# Nanobody variants against a Veillonellaceae phospholipase/carboxylesterase

Target phospholipase/carboxylesterase: MIEEKALYIDSIPCLVVVPTEDVRGVVIFYHGWSSCKELQSLRARIMASYGYAVIVPDALNHGQRGLIDYDDKQAYPLFWQAVLQSTQEAGALIAYGEAHWPEQKIFVAGHSMGGITALGVVAAQEKVCGAAALNGSGWWNESDRRFRAAWKIDRTSEWQTLLPHIDAADPYNRVEVLSNKSVLLLNGGADDVVDKAAQALYACKLKTAGADVQSVIYDGLGHFVTTNMMGDVVQWLNERIAATGR

Starting nanobody: EVQLLESGGGEVQPGGSLRLSCAASGFSPGLSVFSWYRQAPGKQREWVSIIAPRGSAFYAESVKGRFTISRDNAKNTLYLQMSSLRAEDTAVYYCARVNRDWPLGDESFVEYWGQGTLVTVKP

This is the structural model for those sequences.
Amino acid sequence: MIEEKALYIDSIPCLVVVPTEDVRGVVIFYHGWSSCKELQSLRARIMASYGYAVIVPDALNHGQRGLIDYDDKQAYPLFWQAVLQSTQEAGALIAYGEAHWPEQKIFVAGHSMGGITALGVVAAQEKVCGAAALNGSGWWNESDRRFRAAWKIDRTSEWQTLLPHIDAADPYNRVEVLSNKSVLLLNGGADDVVDKAAQALYACKLKTAGADVQSVIYDGLGHFVTTNMMGDVVQWLNERIAATGR
Amino acid sequence: EVQLLESGGGEVQPGGSLRLSCAASGFSPGLSVFSWYRQAPGKQREWVSIIAPRGSAFYAESVKGRFTISRDNAKNTLYLQMSSLRAEDTAVYYCARVNRDWPLGDESFVEYWGQGTLVTVKP
């Protein structure tokens, strides 16, 4: 059986989805732009049915943290603010996972903005064993450049203020800390929102650095998540739990 | 206030064609994801098609090759061109604005629904 609860972890509104018996691992799952923690329930329950305790936080300016006009191009700097804030907040979620399941490995995952976030968190947090990014990118600066070019979004003074923080946290600039971690990169081959090319370059850099990286491109698939993709995430998690002891 | 208003429904002979329109208002259209759903009498509502902001489109297997979704961002209007219509295509058709984090076919991701327009394919 699976239990689902809404609660606050250090002032962060979260959905926590837990199997009622043996927890095999912990996953912090980050939602996409314009979404919220409640919309991740099916994805979280899929992982929980395989023994994973899943923590799903609301990002800044999402869900119970306020709503904005996610279709307004002027809101684009708030995208990066949410990513950066979630990366900074990951420590509280990790501490919650450790307190409740102290023997278990902690992974991060997410879709779109959440996948971008997950790749930042795994690079920033020593206690996170790996990340699975669905339609995300681990080269934040390049993905920002490509997205802005495709959607004709100009740089602003707000963006210039964020740039040093984006660069400092960009997983592409931190691949050496990932050499003993596992990374799964799942992308739609026809994704016209998050350019898969930046993710492919990140994957190449991870391989050169000696990280355990697996990349899957779903030919013809756009910017969304399928049950098959979630199955691939679960299979990958199961393999990394089993591989711990050798 | 967000509104989605469908039009273009009606009766058609088997093998015929119809074009449905959905006029959207009350929001900025640029990054929105839109979908068509349909509900046949006595059945559950089912997903038909989805279109991403840049025109990338996907279809349910039952309509692939016969239906084409499109959008005109300048007019904030969504279209569904239906051809080779069959009796089983008889349904109320709904346009919807959906969350960009959307998994295929999950209605919980629909942010706003239209009121629906009836399409009847004569026996």
């Amino acid at each position: 059986m699976i239990e689902e609860k809404a609660l606050y972890i250090d002032s962060i509104p979260c959905l926590v989805v837990v199997p009622t018996e043996d927890v095999r691992g912990v996953v912090i799952f980050y939602h996409g732009w314009s979404s919220c923690k409640e919309l991740q329930s099916l994805r979280a329950r899929i992982m929980a049915s395989y023994g994973y305790a899943v923590i799903v936080p609301d990002a800044l300016n999402h869900g119970q943290r306020g709503l904005i006009d996610y279709d307004d191009k002027q809101a684009y700097p708030l995208f990066w603010q949410a990513v950066l804030q979630s990366t900074q907040e990951a420590g509280a979620l990790i501490a919650y996972g450790e307190a409740h399941w102290p023997e278990q490995k902690i992974f991060v995952a997410g879709h779109s903005m959440g996948g971008i976030t997950a790749l930042g968190v795994v690079a920033a947090q020593e206690k996170v064993c790996g990340a699975a990014a669905l339609n995300g990118s681990g080269w934040w600066n390049e993905s920002d450049r490509r997205f802005r070019a495709a959607w004709k979004i100009d740089r602003t003074s707000e963006w210039q203020t964020l740039l040093p923080h984006i660069d400092a946290a960009d997983p592409y600039n931190r691949v050496e800390v990932l050499s003993n971690k596992s990374v799964l990169l799942l992308n739609g081959g026809a994704d016209d929102v998050v350019d898969k090319a930046a993710q492919a370059l990140y994957a190449c850099k991870l391989k050169t650095a000696g990280a355990d990286v697996q990349s899957v491109i779903y030919d013809g698939l756009g910017h969304f998540v399928t049950t098959n993709m979630m199955g691939d995430v679960v299979q990958w998690l199961n393999e990394r739990i089993a591989a711990t002891g050798r | 206030e967000v509104q989605l208003l469908e039009s273009g429904g009606g009766e058609v002979q088997p093998g015929g064609s119809l074009r449905l329109s959905c006029a959207a208002s009350g929001f900025s259209p640029g990054l929105s994801v839109f979908s068509w759903y349909r509900q046949a009498p006595g059945k559950q509502r089912e997903w038909v098609s989805i279109i991403a902001p840049r025109g990338s489109a996907f279809y349910a297997e039952s309509v692939k090759g016969r239906f084409t979704i499109s959008r005109d961002n300048a007019k904030n209007t969504l279209y569904l061109q239906m051809s080779s219509l069959r009796a089983e295509d008889t349904a109320v058709y709904y346009c919807a604005r959906v969350n960009r984090d959307w998994p295929l076919g999950d209605e919980s991701f629909v942010e706003y629904w239209g009121q629906g327009t009836l399409v009847t394919v004569k026996p």

The target site combines a polar pocket (G32, S34, S35, Q40, R43, H111), an acidic loop around D71, and aromatic surfaces at W151 and F224. Both chains are numbered sequentially, without an antibody scheme. All structures and binding effects here are computed rather than measured. The starting nanobody is the first lead.

## 1. L31Q/F58Y/D101R

Problem: How does L31Q/F58Y/D101R, with a change in each CDR, compare with the start?

Solution: L31Q/F58Y/D101R is disfavored by the calculation and has no reliable pose. In the current lead, L31 rests against target D71 and W151, F58 against target L221 and F224, and D101 forms a salt bridge with target R43. Arginine could repel R43, but no change is isolated.

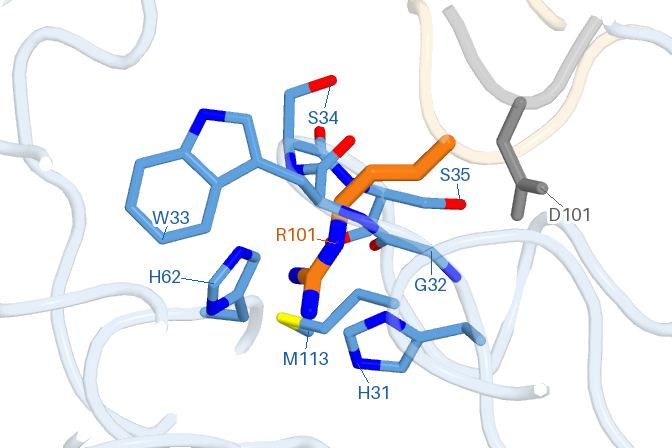
D101R is overlaid on the earlier pose near target G32, W33 and S35, with the old side chain gray, the new orange and target residues blue. These views use one predicted model apiece and draw its polar contacts as dashes; a bond that most other predictions lack is treated as absent in the text.

## 2. D101Q

Problem: What does D101Q do alone in CDR3?

Solution: D101Q is predicted to weaken binding. Besides its salt bridge, the aspartate hydrogen-bonds to target S35, Q40, H111 and the G32 backbone. The mutant's placement is uncertain, but a longer, neutral glutamine probably fits this network poorly.

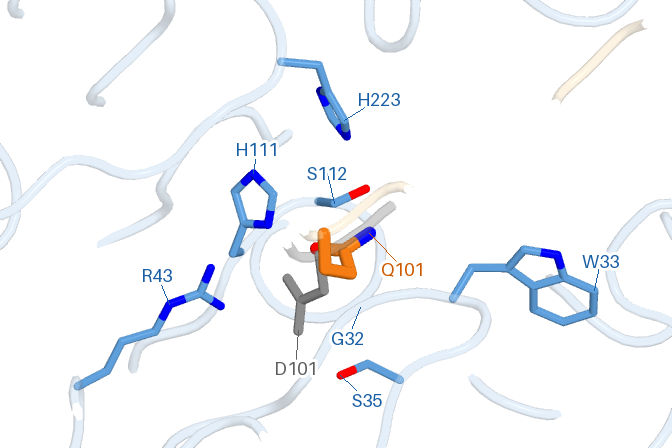
D101Q is shown with target S35, R43 and H111.

## 3. D101S

Problem: How does D101S, a smaller polar replacement, fare?

Solution: The calculation disfavors D101S too, and yields no dependable pose. Serine can form hydrogen bonds, but it lacks the charge to pair with target R43 and may be too short to span the pocket.

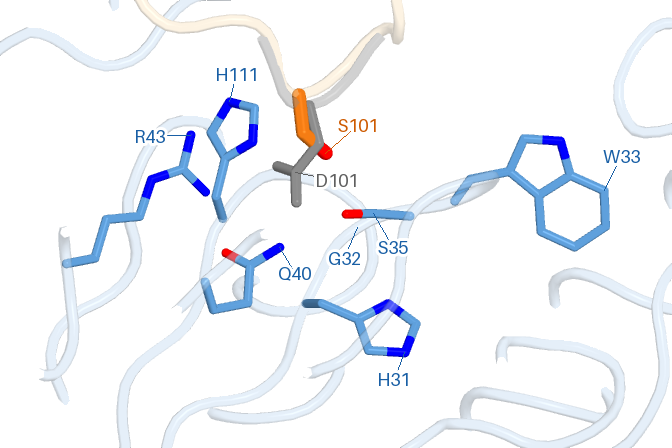
D101S appears among target S35, Q40, R43 and H111.

## 4. F58N/N99Y/W102M

Problem: What follows from F58N/N99Y/W102M in CDR2 and CDR3?

Solution: Weaker binding is predicted for F58N/N99Y/W102M. In the current lead, F58 meets target L221 and F224, N99 hydrogen-bonds to target S34, and W102 only grazes target R43, F224 and V225. Lost packing or crowding near S34 could be responsible, but the mutant's contacts are unresolved.

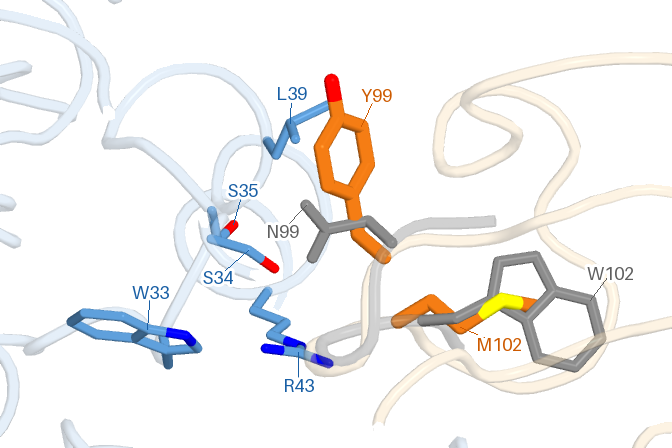
N99Y/W102M is shown beside target S34, S35, L39 and R43.

## 5. F58Y/R100Y/F109L

Problem: How does F58Y/R100Y/F109L, in the same loops, compare?

Solution: F58Y/R100Y/F109L is disfavored by the calculation. It removes the charge that pairs binder R100 with target D71 and alters the rings lying against target F224 and L39. Without a trustworthy pose, the contacts cannot say which change matters.

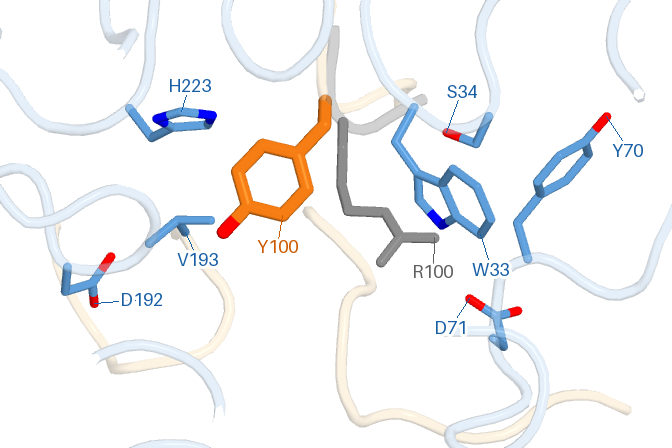
R100Y is drawn with target W33, Y70 and D71.

## 6. G30F

Problem: What happens when G30F puts a ring into CDR1?

Solution: G30F is predicted to strengthen binding greatly, and the mutant becomes the current lead. Glycine scarcely reaches target W151, whereas phenylalanine nestles against target F147, W151, I153 and D71 through K73. It probably fills a vacant, partly hydrophobic recess. Elsewhere, binder S28, A52 and P53 gain packing on target D71, F224 and V193, respectively.

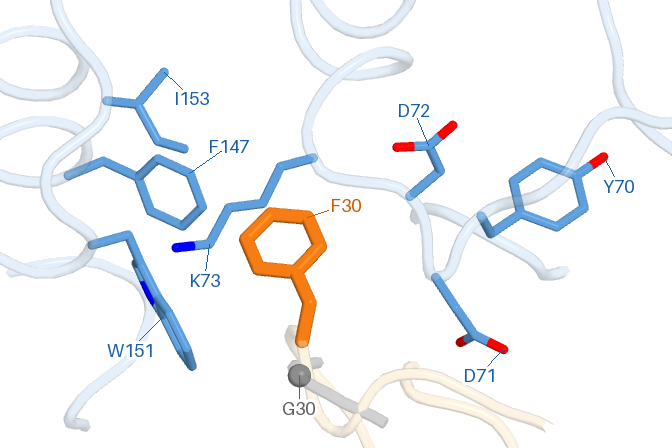
G30F is shown with target D71, F147, W151 and I153.

## 7. A52F/R100P/W102F

Problem: What does A52F/R100P/W102F do in CDR2 and CDR3?

Solution: The calculation favors A52F/R100P/W102F, and all three changes carry forward. Binder F52 extends alanine's contact with target F224 to V193 and H223. P100 gives up the salt bridge to target D71, and F102 trades a backbone hydrogen bond with target V225 for packing on R43. Added packing may outweigh the lost polar contacts, though no single change can take the credit.

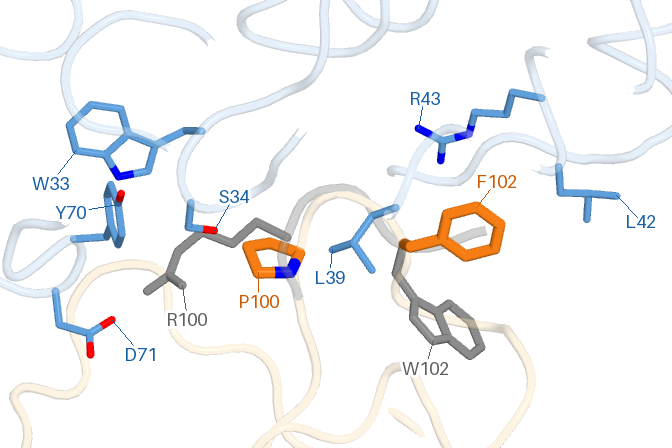
R100P/W102F appears with target W33, S34, R43 and D71.

## 8. F52Y

Problem: How does adding a hydroxyl through F52Y affect the current lead?

Solution: F52Y is predicted to weaken binding. Tyrosine stays against target H223 and F224 and gains a hydrogen bond to the H223 backbone, but loses contact with V193. The new bond may not repay the cost of burying a polar group.

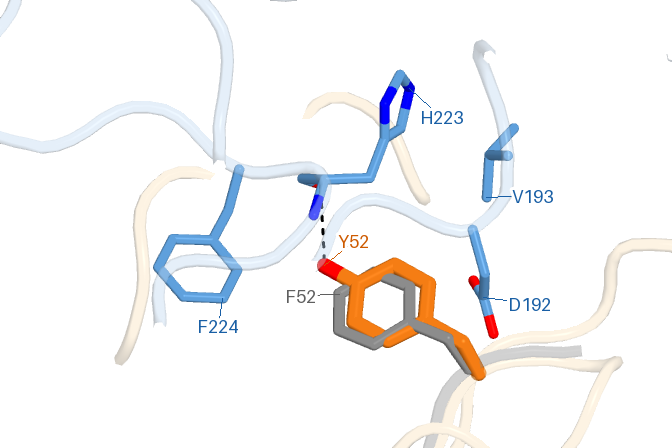
F52Y is drawn beside target V193, H223 and F224.

## 9. R54Y

Problem: What is the effect of R54Y in CDR2?

Solution: R54Y is strongly disfavored by the calculation. Arginine lies along target A150, W151 and D192, while the mutant cannot be placed reliably. A rigid ring may not fit where a flexible chain does, and any attraction to the acidic D192 would fade.

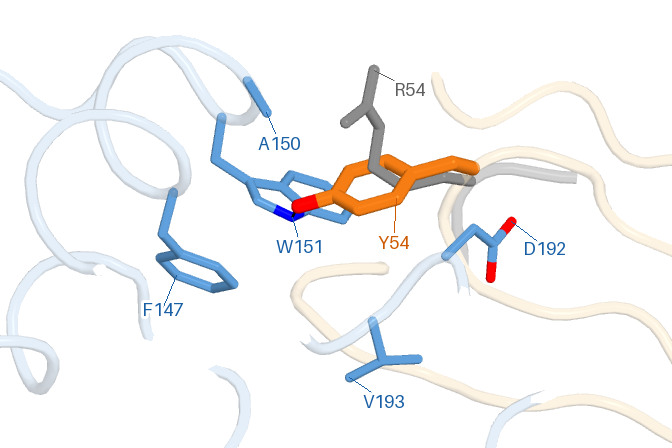
R54Y is shown near target A150, W151 and D192.

## 10. F52Y/R54G/F102W

Problem: How does the combination F52Y/R54G/F102W fare?

Solution: Binding is predicted to weaken with F52Y/R54G/F102W. Binder Y52 again loses target V193, G54 replaces arginine's packing with a backbone hydrogen bond to target D192, and W102 contacts target F224 instead of R43. Since F52Y is disfavored alone, the other changes' contributions are unclear.

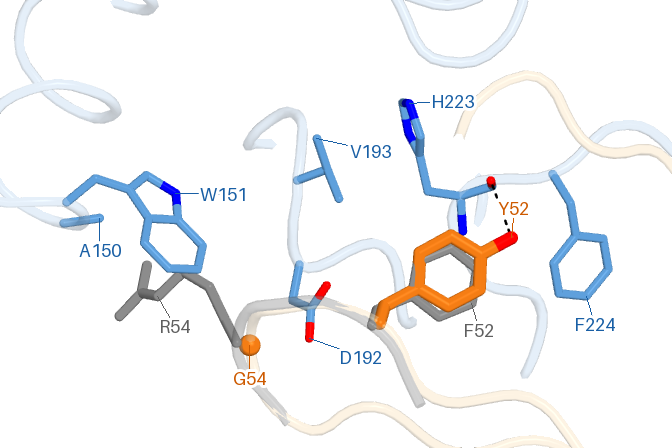
F52Y/R54G appears with target W151, D192, H223 and F224.

## 11. F30K

Problem: What does F30K do beside the target's acidic loop?

Solution: F30K is predicted to weaken binding sharply. Lysine merely brushes target W151, losing the ring's broad packing and forming no salt bridge with D71 or D72. This suggests that filling the recess matters more than matching nearby charge.

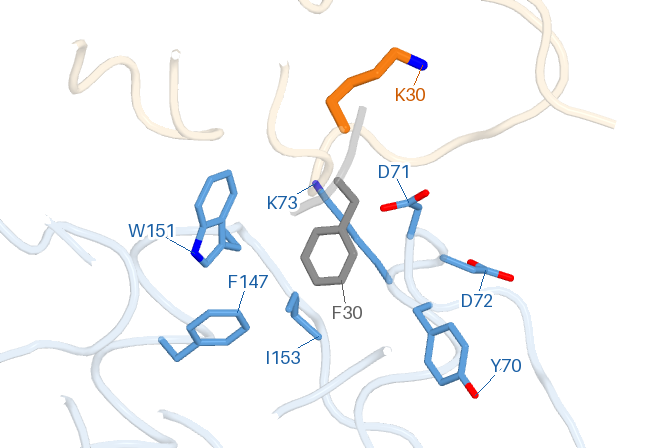
F30K is drawn with target D71, D72, F147 and W151.

## 12. F58V

Problem: How does F58V, exchanging one hydrophobic CDR2 residue for another, compare?

Solution: The calculation heavily disfavors F58V. In the current lead, the ring covers target A190, G222 and F224. The mutant's pose is uncertain, but valine is probably too short to bridge that surface.

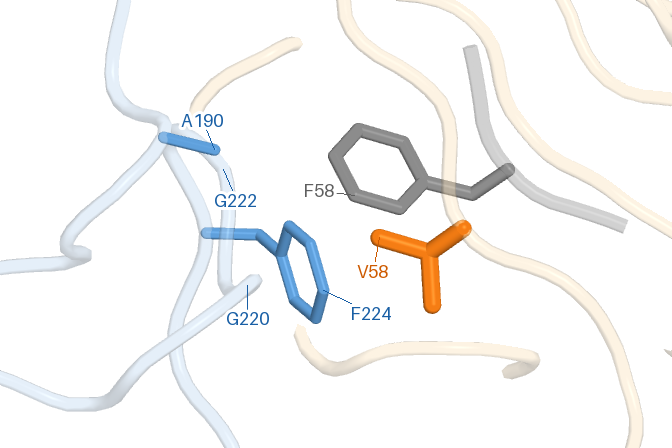
F58V is shown beside target A190, G222 and F224.

## 13. S56Y/D101M/L104G

Problem: What follows from S56Y/D101M/L104G in CDR2 and CDR3?

Solution: Much weaker binding is predicted for S56Y/D101M/L104G, and no credible pose emerges. The mutant replaces the serine that hydrogen-bonds to target D192, the aspartate in the polar pocket, and the leucine against target F224. Losing D101 plausibly contributes, given the earlier single changes, but its share is unknown.

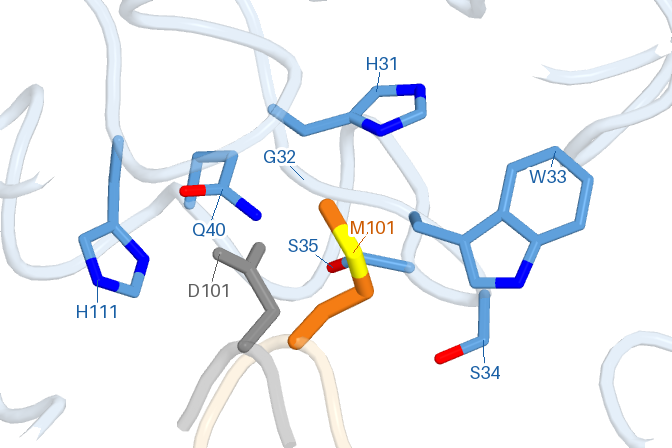
D101M is overlaid on the earlier pose among target S35, Q40 and H111.

## 14. F27R

Problem: What happens when F27R adds a positive charge to CDR1?

Solution: F27R leaves predicted binding about the same and is not kept. Phenylalanine hardly meets target D71, while arginine forms salt bridges with target D69 and D72. However, binder S28 loses its hydrogen bond and packing with target D71. That loss, or the cost of stripping water from the charges, may offset the gain.

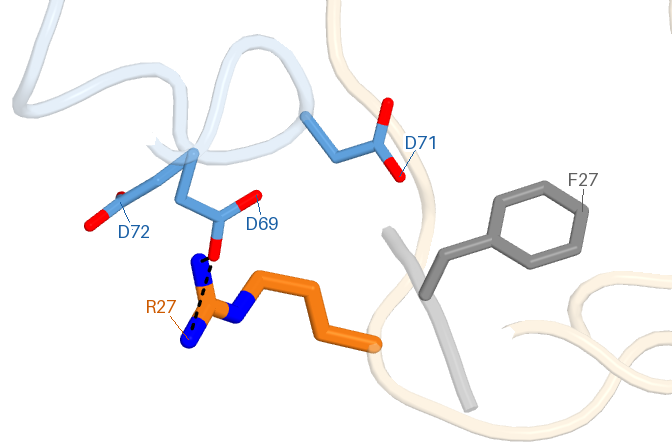
F27R appears with target D69, D71 and D72.

## 15. P103S

Problem: What is the effect of P103S in CDR3?

Solution: P103S is strongly favored by the calculation and joins the current lead. Proline's packing against target F224 gives way to a serine hydrogen bond with target R43. Binder F102 leaves R43, N99 gains a hydrogen bond to target S34, and F58 adds contact with target G220 and L221. Both the new bond and a freer backbone may help the loop settle.

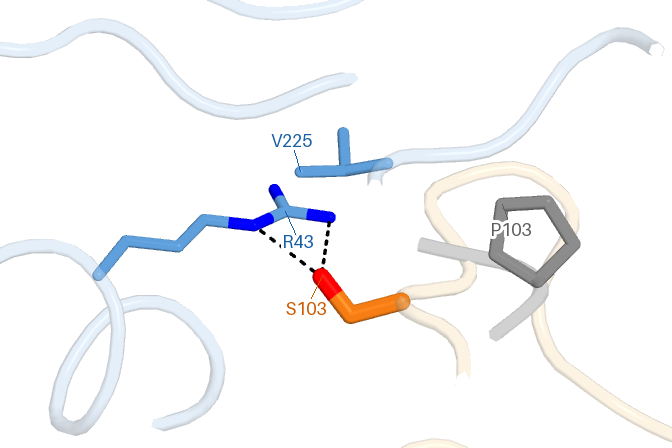
P103S is shown near target R43 and V225, with the old binder overlaid on the new pose.

## 16. F102W

Problem: How does F102W fare next to binder S103?

Solution: F102W makes little predicted difference and is not adopted. Either residue lies against target F224 and shares a backbone hydrogen bond with target V225, so the larger ring seems to add little. Binder L104 shifts its packing from target F224 to T226.

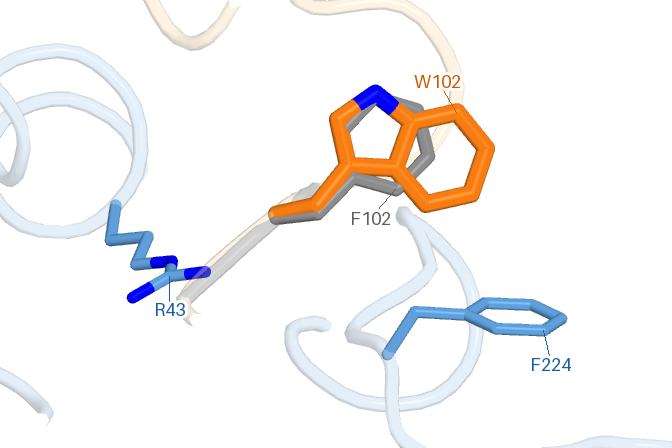
F102W is drawn beside target R43 and F224.

## What this target wants

The best design overall carries G30F/A52F/R100P/W102F/P103S. The calculation strongly favors it over the start and models its interface with confidence.

Final nanobody: EVQLLESGGGEVQPGGSLRLSCAASGFSPFLSVFSWYRQAPGKQREWVSIIFPRGSAFYAESVKGRFTISRDNAKNTLYLQMSSLRAEDTAVYYCARVNPDFSLGDESFVEYWGQGTLVTVKP

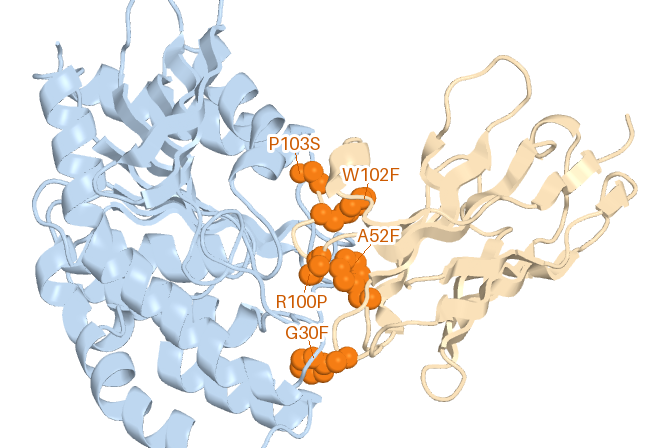
The whole final complex shows the target in pale blue, the binder in pale orange, and side chains differing from the start as orange spheres.

The predictions favor phenylalanine at three binder positions: 30 in the recess by target W151 and I153, 58 across target A190 and F224, and 52 against target H223 and F224. In CDR3, they favor aspartate at 101 for the polar pocket and serine at 103, both engaging target R43. Binder R54 lies along target W151, while binder S56, R97 and N99 supply polar contacts to target D192, D71 and S34, respectively, though these three are never varied alone.

The calculation disfavors lysine at 30, tyrosine at 52 or 54, valine at 58, and every mutant tried that replaces D101. It tolerates arginine at 27 and either phenylalanine or tryptophan at 102. An extra hydrogen bond or salt bridge does not by itself strengthen predicted binding, so weigh it against the contacts it displaces.